Designing a helical minibinder against a (2Fe-2S)-binding protein

An arginine, set beside a cysteine in a surface loop, is the landmark of the site studied here. The target is a (2Fe-2S)-binding protein from the Terrabacteria group, possibly a single domain, and the site also takes in other loops and a short stretch of helix. Every structure and binding effect described here is computed rather than measured.

The target sequence is: MATIIAEGKTFEAADGTRLVNAIEDAGIDILHRCGGNARCTTCRVTFNSGEPTSFHPREKAKLESSDNVGNFRLSCHILCEGTMDVNVRQTMAGTGLDDPGSRPSDEIPADD

The starting binder, of 84 residues, is: SLKLRIYRRIKRLKQRIMNYIQDIEDYIWNAHYRIMRRLRQQNPQNAIPPSAAERILNRIIDRIERIKRRIKRFFRRLIRRVLA

Computed backbone of the complex, before any changes:
Amino acid sequence: MATIIAEGKTFEAADGTRLVNAIEDAGIDILHRCGGNARCTTCRVTFNSGEPTSFHPREKAKLESSDNVGNFRLSCHILCEGTMDVNVRQTMAGTGLDDPGSRPSDEIPADD
Amino acid sequence: SLKLRIYRRIKRLKQRIMNYIQDIEDYIWNAHYRIMRRLRQQNPQNAIPPSAAERILNRIIDRIERIKRRIKRFFRRLIRRVLA
């Protein structure tokens, strides 16, 4: 089990759960407009603690293209582990949207 | 040194441009939903199919990625000239 702290809430998720999905399941209105494919950055988070040292290749490529490596992470390509304390950077409430995008699949797509 | 100050100014300019492009990309991703809702509400018979709208969105995002690469290449060349 992983312990996630986000938006003033503390909740648990099974190890290996996509971080974006754990946050949404806890009732936080995080955006994921591209459906968890690292084509957007609307699922962006920053870490107070527990940031993984590695990057999924799709996440890395997207962050590099916009010079954002080190500025935020993409929660759709981070798996829950240990204790993760994060700040959610884009939400439905903060953007005035009433739909966060398609629910990301349970597992990171096994593509290239 | 003067070279170092010029280098730092160029890097800051690049970052501001890249941040601006990120804001545009964010707007496009967030606006896609609103556009699709509006099109469906106005005239279902003339509405753009979801798969066609997704293809248009992907073409726009791909073009933005190309623009980012061109900007990064330009600044890389400029920095190289300053440090030469």

The binder's first helix reaches from target Asp67, past Thr41 and Arg44, to Asp98. Its second helix meets the landmark Arg39 and the target's helical segment around Lys62. Each round alters the best design so far, and all changes are in the binder.

Round 1 makes Asn30→Asp + Glu65→Asp. Asn30 rests against target Leu97, while Glu65 forms a salt bridge with target Lys62 and a hydrogen bond with Ser65. The variant's predicted engagement with the target fades sharply. No reliable complex emerges, perhaps because of a new charge beside leucine or a shorter reach toward lysine.

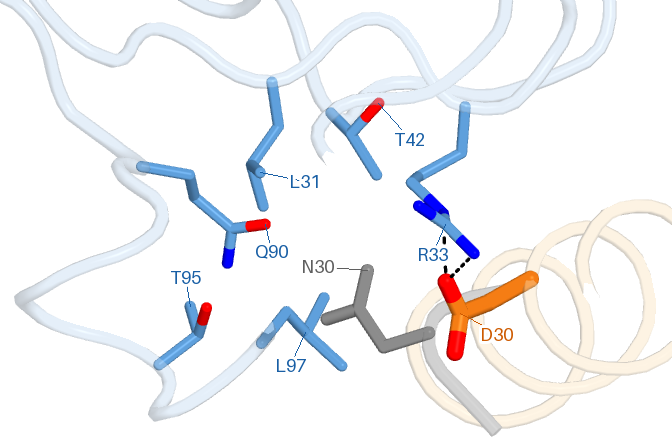
Asn30→Asp, with the old side chain gray, the new one orange, and target residues including Arg33 and Leu97 blue. Only one of the repeated predictions is pictured each time, with dashes for its possible hydrogen bonds; the text goes by what most predictions agree on, which may be fewer bonds.

Round 2 makes Gln15→His + Ala52→Leu. Gln15, in the first helix, grazes target Asp67 and Asn71, and Ala52, in the second, has no lasting contact. The binder with both changes is predicted to roughly match the starting design, which stays. His15 only brushes Asp67, and Leu52 finds no steady partner.

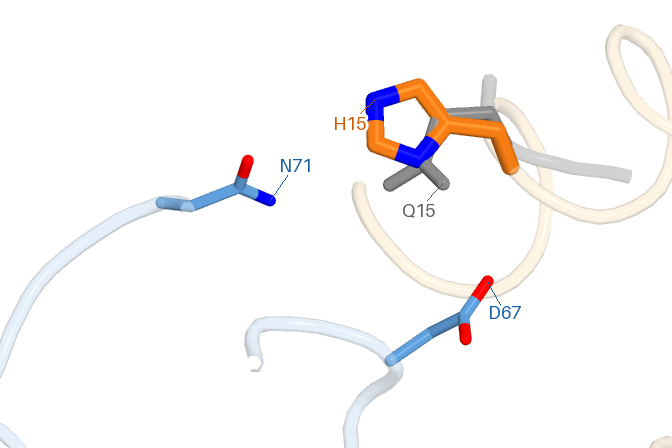
Gln15→His beside target Asp67 and Asn71.

Round 3 makes Gln15→His alone, at the same fringe near target Asp67 and Asn71. This sequence is expected to bind with much the same tightness, and is not kept. Histidine again skims Asp67, and binder Asp26 loses a hydrogen bond to target Gln90 at no apparent cost.

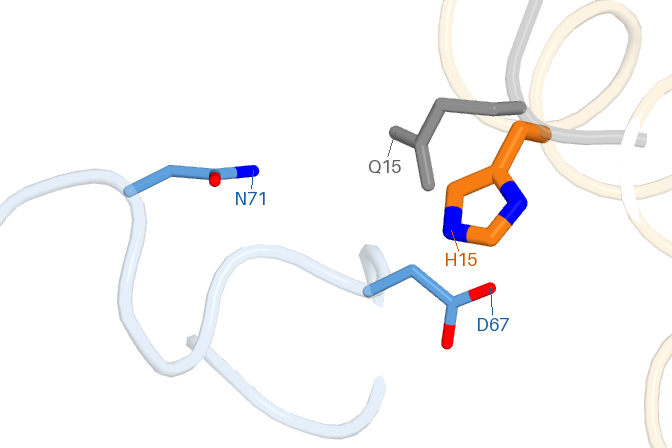
Gln15→His with target Asp67 and Asn71.

Round 4 makes Gln15→His + Ala31→Pro, pairing that fringe position with a first-helix alanine that lacks steady target contact. The variant is predicted to bind far better, and both changes are carried forward. His15 now lies against target Asp67 and hydrogen-bonds to its side chain and backbone. Binder Asn19 gains bonds to target Ser66 and Asn68, and Met18 shifts from Ser66 to Asp67, while binder Gln22 and Asp26 lose bonds to target Thr41 and Gln90, respectively. Since histidine alone is neutral, the proline appears to matter. It makes no steady contact, but may bend the helix into a better fit.

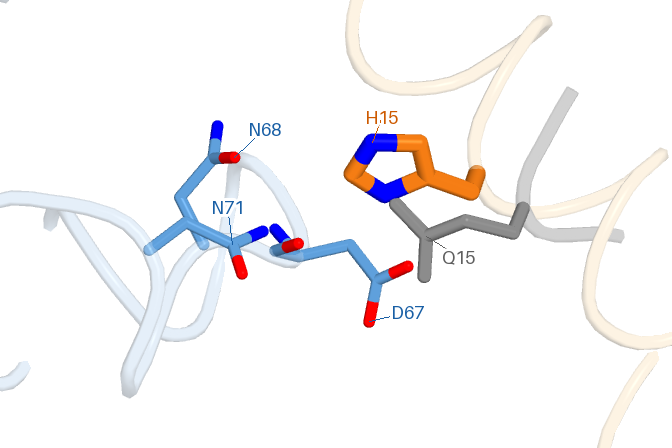
Gln15→His with target Asp67, Asn68 and Asn71.

Round 5 makes Arg37→Gln. This first-helix arginine pairs with target Asp98 in the starting design but has no stable partner in the best design so far. If the change is applied, predicted binding stays about flat, so arginine remains. Glutamine is likewise unengaged, and binder Tyr33 loses its hydrogen bond to target Ser102.

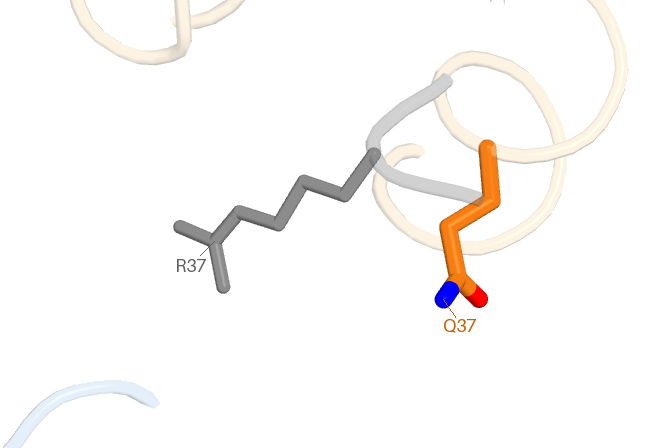
Arg37→Gln, with the old binder laid onto the new pose and no target residue near enough to draw.

Round 6 makes Tyr33→Trp, replacing the first-helix tyrosine that bonds to target Ser102. Predicted engagement intensifies, and the change is kept. Trp33 lies against target Arg33, Gly101 and Ser102 and hydrogen-bonds to the Arg33 backbone. The broader indole ring probably covers these loops more fully while still offering a donor.

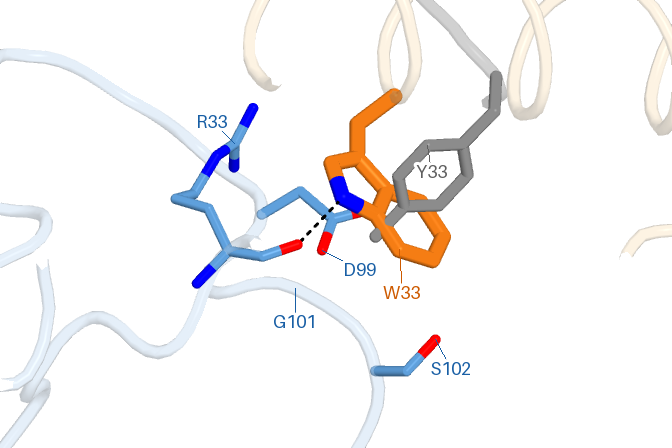
Tyr33→Trp near target Arg33, Gly101 and Ser102, with the old binder laid onto the new pose.

Round 7 makes Gln22→Asp + Trp33→Tyr. Gln22 sits against target Thr41 and Ser66, and Trp33 against target Arg33, Gly101 and Ser102. This binder is predicted to underperform the best design so far by a wide margin. Tyr33 keeps the loop contacts and Asp22 bonds to Ser66, but binder His15, Met18 and Asn19 lose contacts with target Ser66 and Asp67. Beyond the cost of undoing round 6, the added negative charge may unsettle that patch.

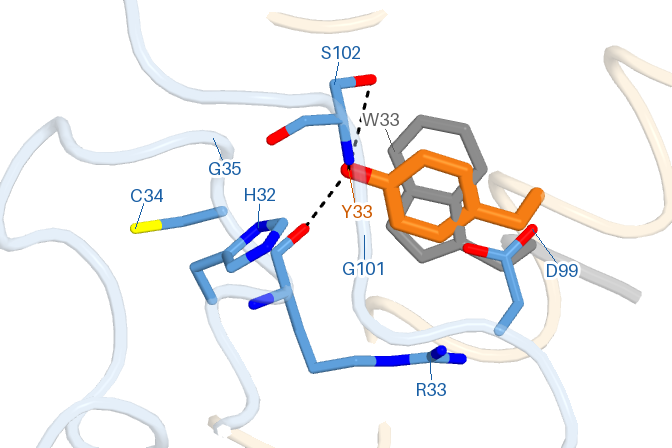
Trp33→Tyr among target residues including Arg33, Gly101 and Ser102.

Round 8 makes Glu25→Ile, at a first-helix glutamate that pairs with target Lys62. The sequence is expected to bind more loosely. Isoleucine only grazes target Arg39 and Lys62, and a salt bridge from binder Asp23 to target Arg44 also disappears. A hydrocarbon side chain is presumably a poor partner for these positive charges.

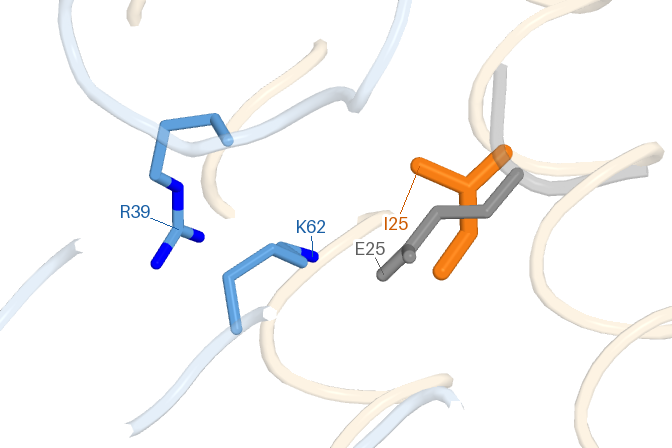
Glu25→Ile with target Arg39 and Lys62.

Round 9 makes His15→Gln + Trp33→Tyr, replacing the partners of target Asp67 and of the loops around target Arg33. The variant is predicted to bind worse. Gln15 bonds to target Asn68 and the backbone of Ser66 and Asp67, but Tyr33 has no steady contact. Losing tryptophan could account for the decline, so histidine's own contribution remains uncertain.

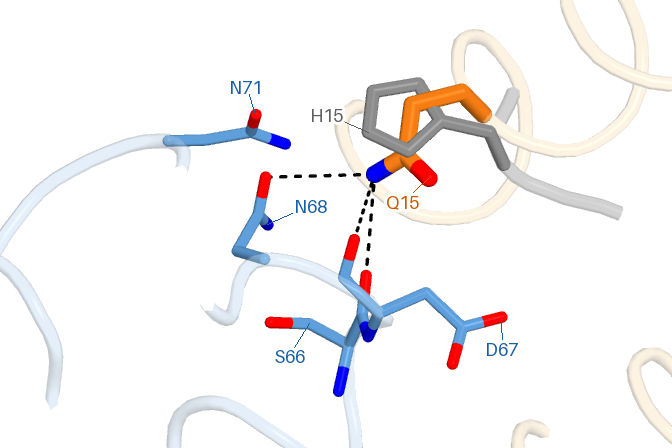
His15→Gln with target Ser66, Asp67, Asn68 and Asn71.

Round 10 makes Glu65→Thr + Lys72→His in the second helix. Glu65 engages target Lys62 and Ser65, and Lys72 bonds to the backbone of target Glu64. With these changes, predicted binding drops steeply. No dependable bound arrangement is found. Both replacements are shorter and largely uncharged, so either may fail to hold the target helix.

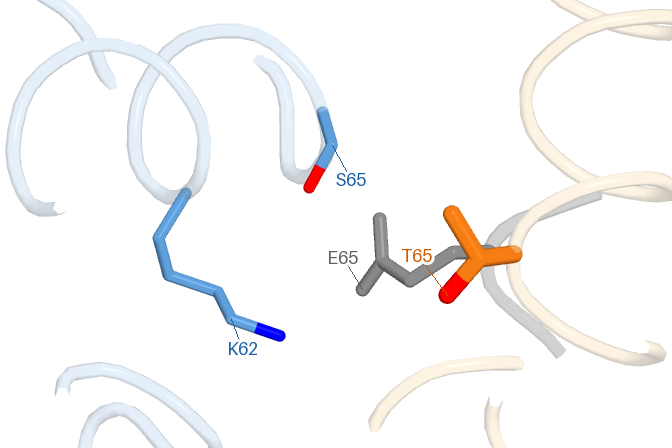
Glu65→Thr near target Lys62 and Ser65, with the variant laid onto the earlier pose.

Round 11 makes Lys68→Met. This second-helix lysine touches and hydrogen-bonds to target Ser65, close to the like charge of target Lys62. Modelled engagement falls away severely, and the binder can no longer be placed with confidence. Methionine keeps much of the length but lacks the amino group, suggesting that its bond or charge outweighs any repulsion.

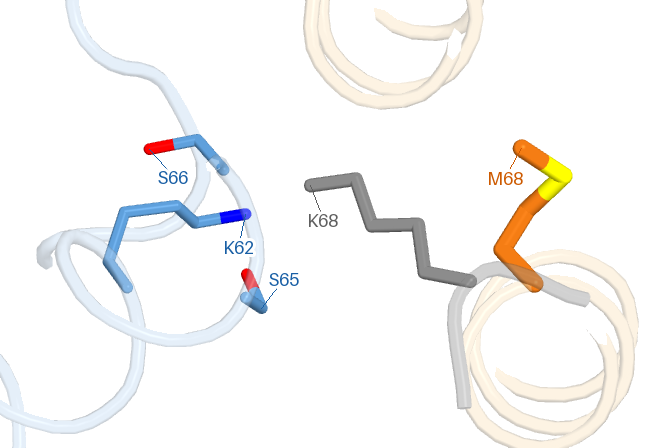
Lys68→Met near target Lys62, Ser65 and Ser66, with the variant laid onto the earlier pose.

Round 12 makes Met18→Tyr + Asn58→Gln. Met18 rests on target Ser66 and Asp67, and Asn58, in the second helix, hydrogen-bonds to target Arg39. This binder is predicted to fall far short of the best design so far. Its placement is uncertain, though either larger side chain could crowd a close fit.

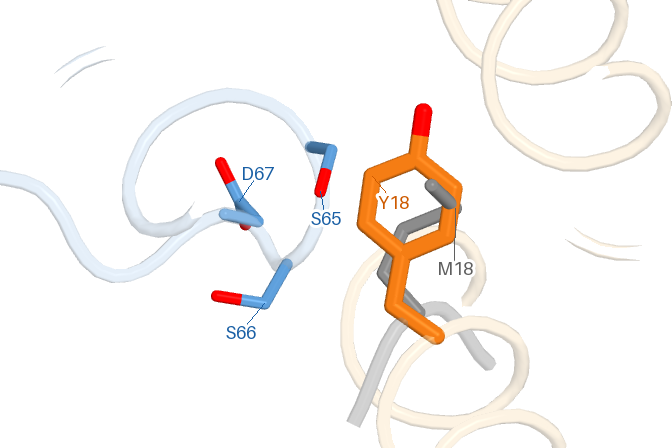
Met18→Tyr near target Ser65, Ser66 and Asp67, with the variant laid onto the earlier pose.

Round 13 makes Gln22→Tyr, where glutamine lies between target Thr41 and Ser66. The sequence is expected to bind far more loosely. No convincing complex forms in the model, plausibly because a rigid ring cannot fit between the target's loop and helix.

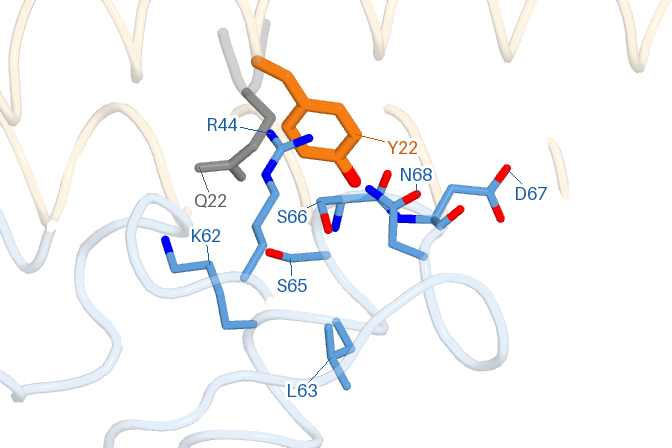
Gln22→Tyr near target Arg44, Lys62 and Ser66, with the variant laid onto the earlier pose.

Round 14 makes Lys72→Glu, at the lysine that bonds to the backbone of target Glu64. The variant is predicted to bind far worse. Glu72 has no lasting contact, and binder Asp23 loses its bridge to target Arg44. Glutamate cannot donate the hydrogen bond and is probably repelled by target Glu64 and Asp67.

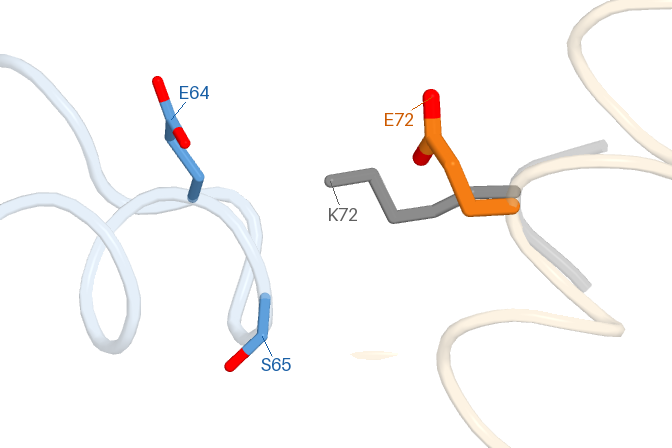
Lys72→Glu with target Glu64 and Ser65.

Round 15 makes Asp26→Gln + Trp33→Tyr. Asp26 nestles against target Cys40, Thr41 and Thr42, bonding to the Thr41 backbone and side chain and pairing with Arg44, while Trp33 covers target Arg33, Gly101 and Ser102. If both are applied, computed binding goes down sharply, leaving no trustworthy pose. Since an earlier design docks with Tyr33, losing the aspartate is the likelier main cause.

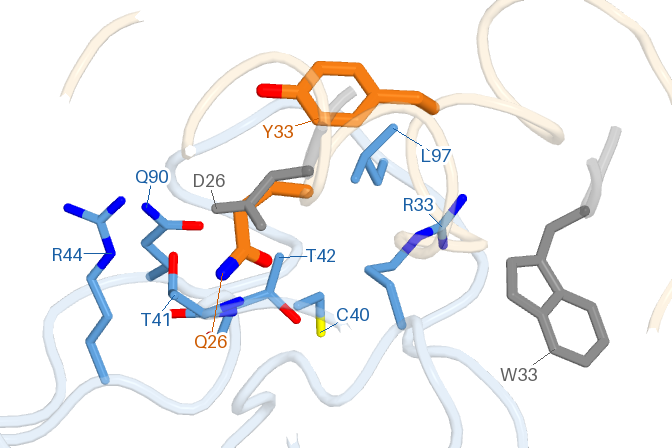
Asp26→Gln + Trp33→Tyr near target Arg33, Thr41 and Arg44, with the variant laid onto the earlier pose.

Round 16 makes Gln22→Phe + Trp29→Val. Gln22 touches target Thr41 and Ser66, and Trp29 lies on target Arg33 and Cys34. Predicted engagement weakens greatly, and the model settles on no clear complex. The ring at position 22 may clash, as suspected for tyrosine, and valine offers much less surface than tryptophan.

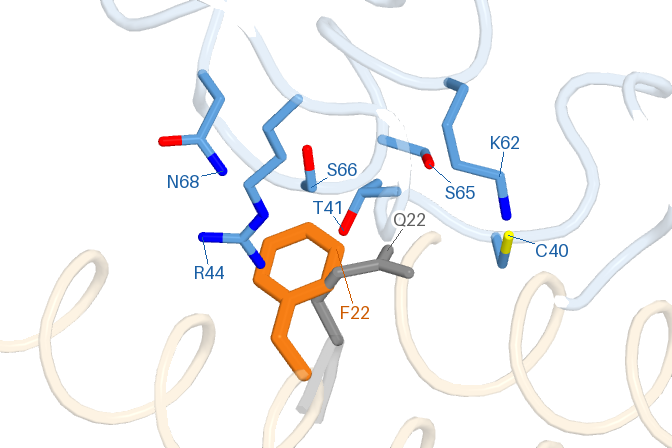
Gln22→Phe near target Thr41, Lys62 and Ser66, with the variant laid onto the earlier pose.

Round 17 makes Glu65→Trp + Lys72→Val, replacing the side chains that meet target Lys62, Ser65 and Glu64. This binder is predicted to trail the best design so far by a long way, with no reliable placement. As in round 10, the target helix seems to prefer charged partners, although the two changes cannot be separated.

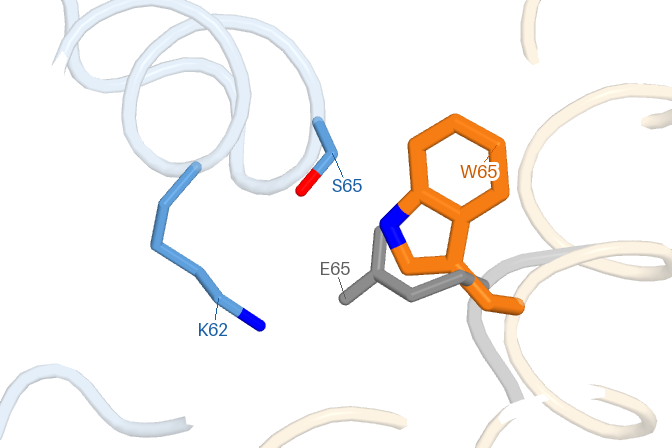
Glu65→Trp near target Lys62 and Ser65, with the variant laid onto the earlier pose.

Round 18 makes Asn19→Asp + Asp26→Asn. Asn19 bonds to target Asn68 and the Ser66 backbone, and Asp26 to target Thr41 and Arg44. The sequence is expected to bind much more loosely, and its pose is unresolved. Net charge is preserved, but position 19 loses a donor and position 26 its charge, either of which could be responsible.

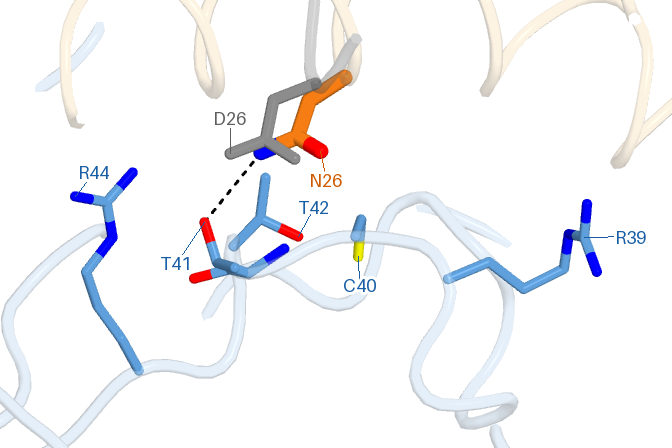
Asp26→Asn with target residues including Cys40, Thr41 and Arg44.

Round 19 makes Asp26→Glu + Asp62→Phe. Asp26 pairs with target Arg44 beside Thr41, and Asp62, in the second helix, with target Arg39. The variant is predicted to bind far worse, and yields no dependable structure for the complex. Glutamate may be too long for the loop, and phenylalanine cannot form a salt bridge.

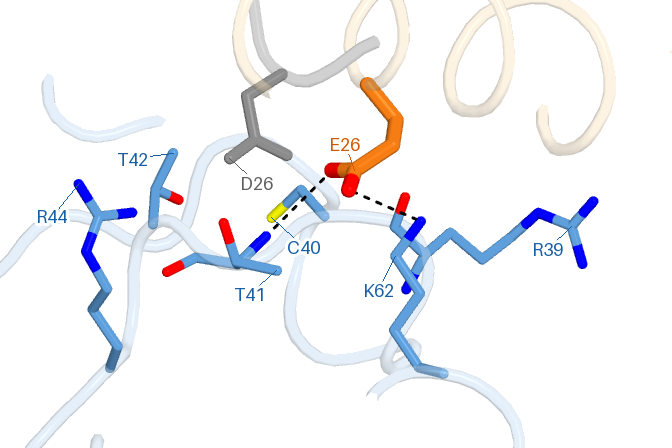
Asp26→Glu with target residues including Arg39, Thr41 and Arg44.

The best design overall comes from round 6 and carries Gln15→His + Ala31→Pro + Tyr33→Trp. It is predicted to bind far better than the start, through a confidently modelled interface.

Its sequence is: SLKLRIYRRIKRLKHRIMNYIQDIEDYIWNPHWRIMRRLRQQNPQNAIPPSAAERILNRIIDRIERIKRRIKRFFRRLIRRVLA

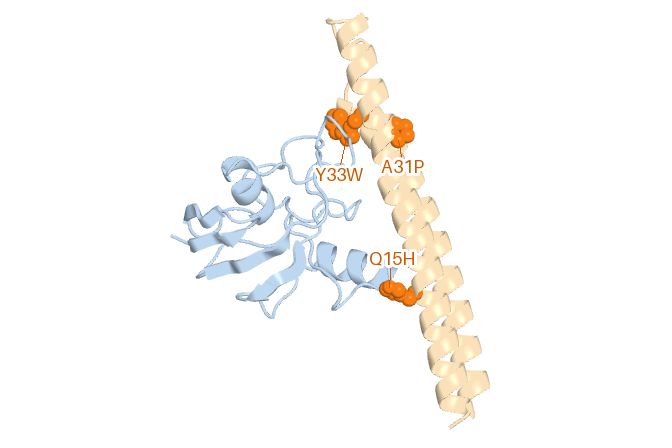
The final complex, with the target pale blue, the binder pale orange, and side chains that differ from the start as orange spheres.

The predictions favor a binder that answers this polar site with well-placed charges. Binder Asp26 fits the target's Cys40–Thr42 loop and, with Asp23, meets Arg44. Binder Glu25 and Glu65 pair with target Lys62, and binder Asn58 and Asp62 hold target Arg39. Lysines at binder positions 68 and 72 donate hydrogen bonds to the target helix. Single changes support Glu25, Lys68 and Lys72, whereas the others rest on paired changes or contacts alone.

Large rings are favored at binder positions 29 and 33, beside target Arg33, with tryptophan preferred to tyrosine at 33. Binder His15, Met18 and Asn19 engage target Ser66 to Asn68, an arrangement that appears once Pro31 accompanies the histidine. The predictions disfavor aromatic bulk in place of Gln22, hydrophobic replacements for the charged contacts, an acid at position 72, and probably even conservative departures from Asp26.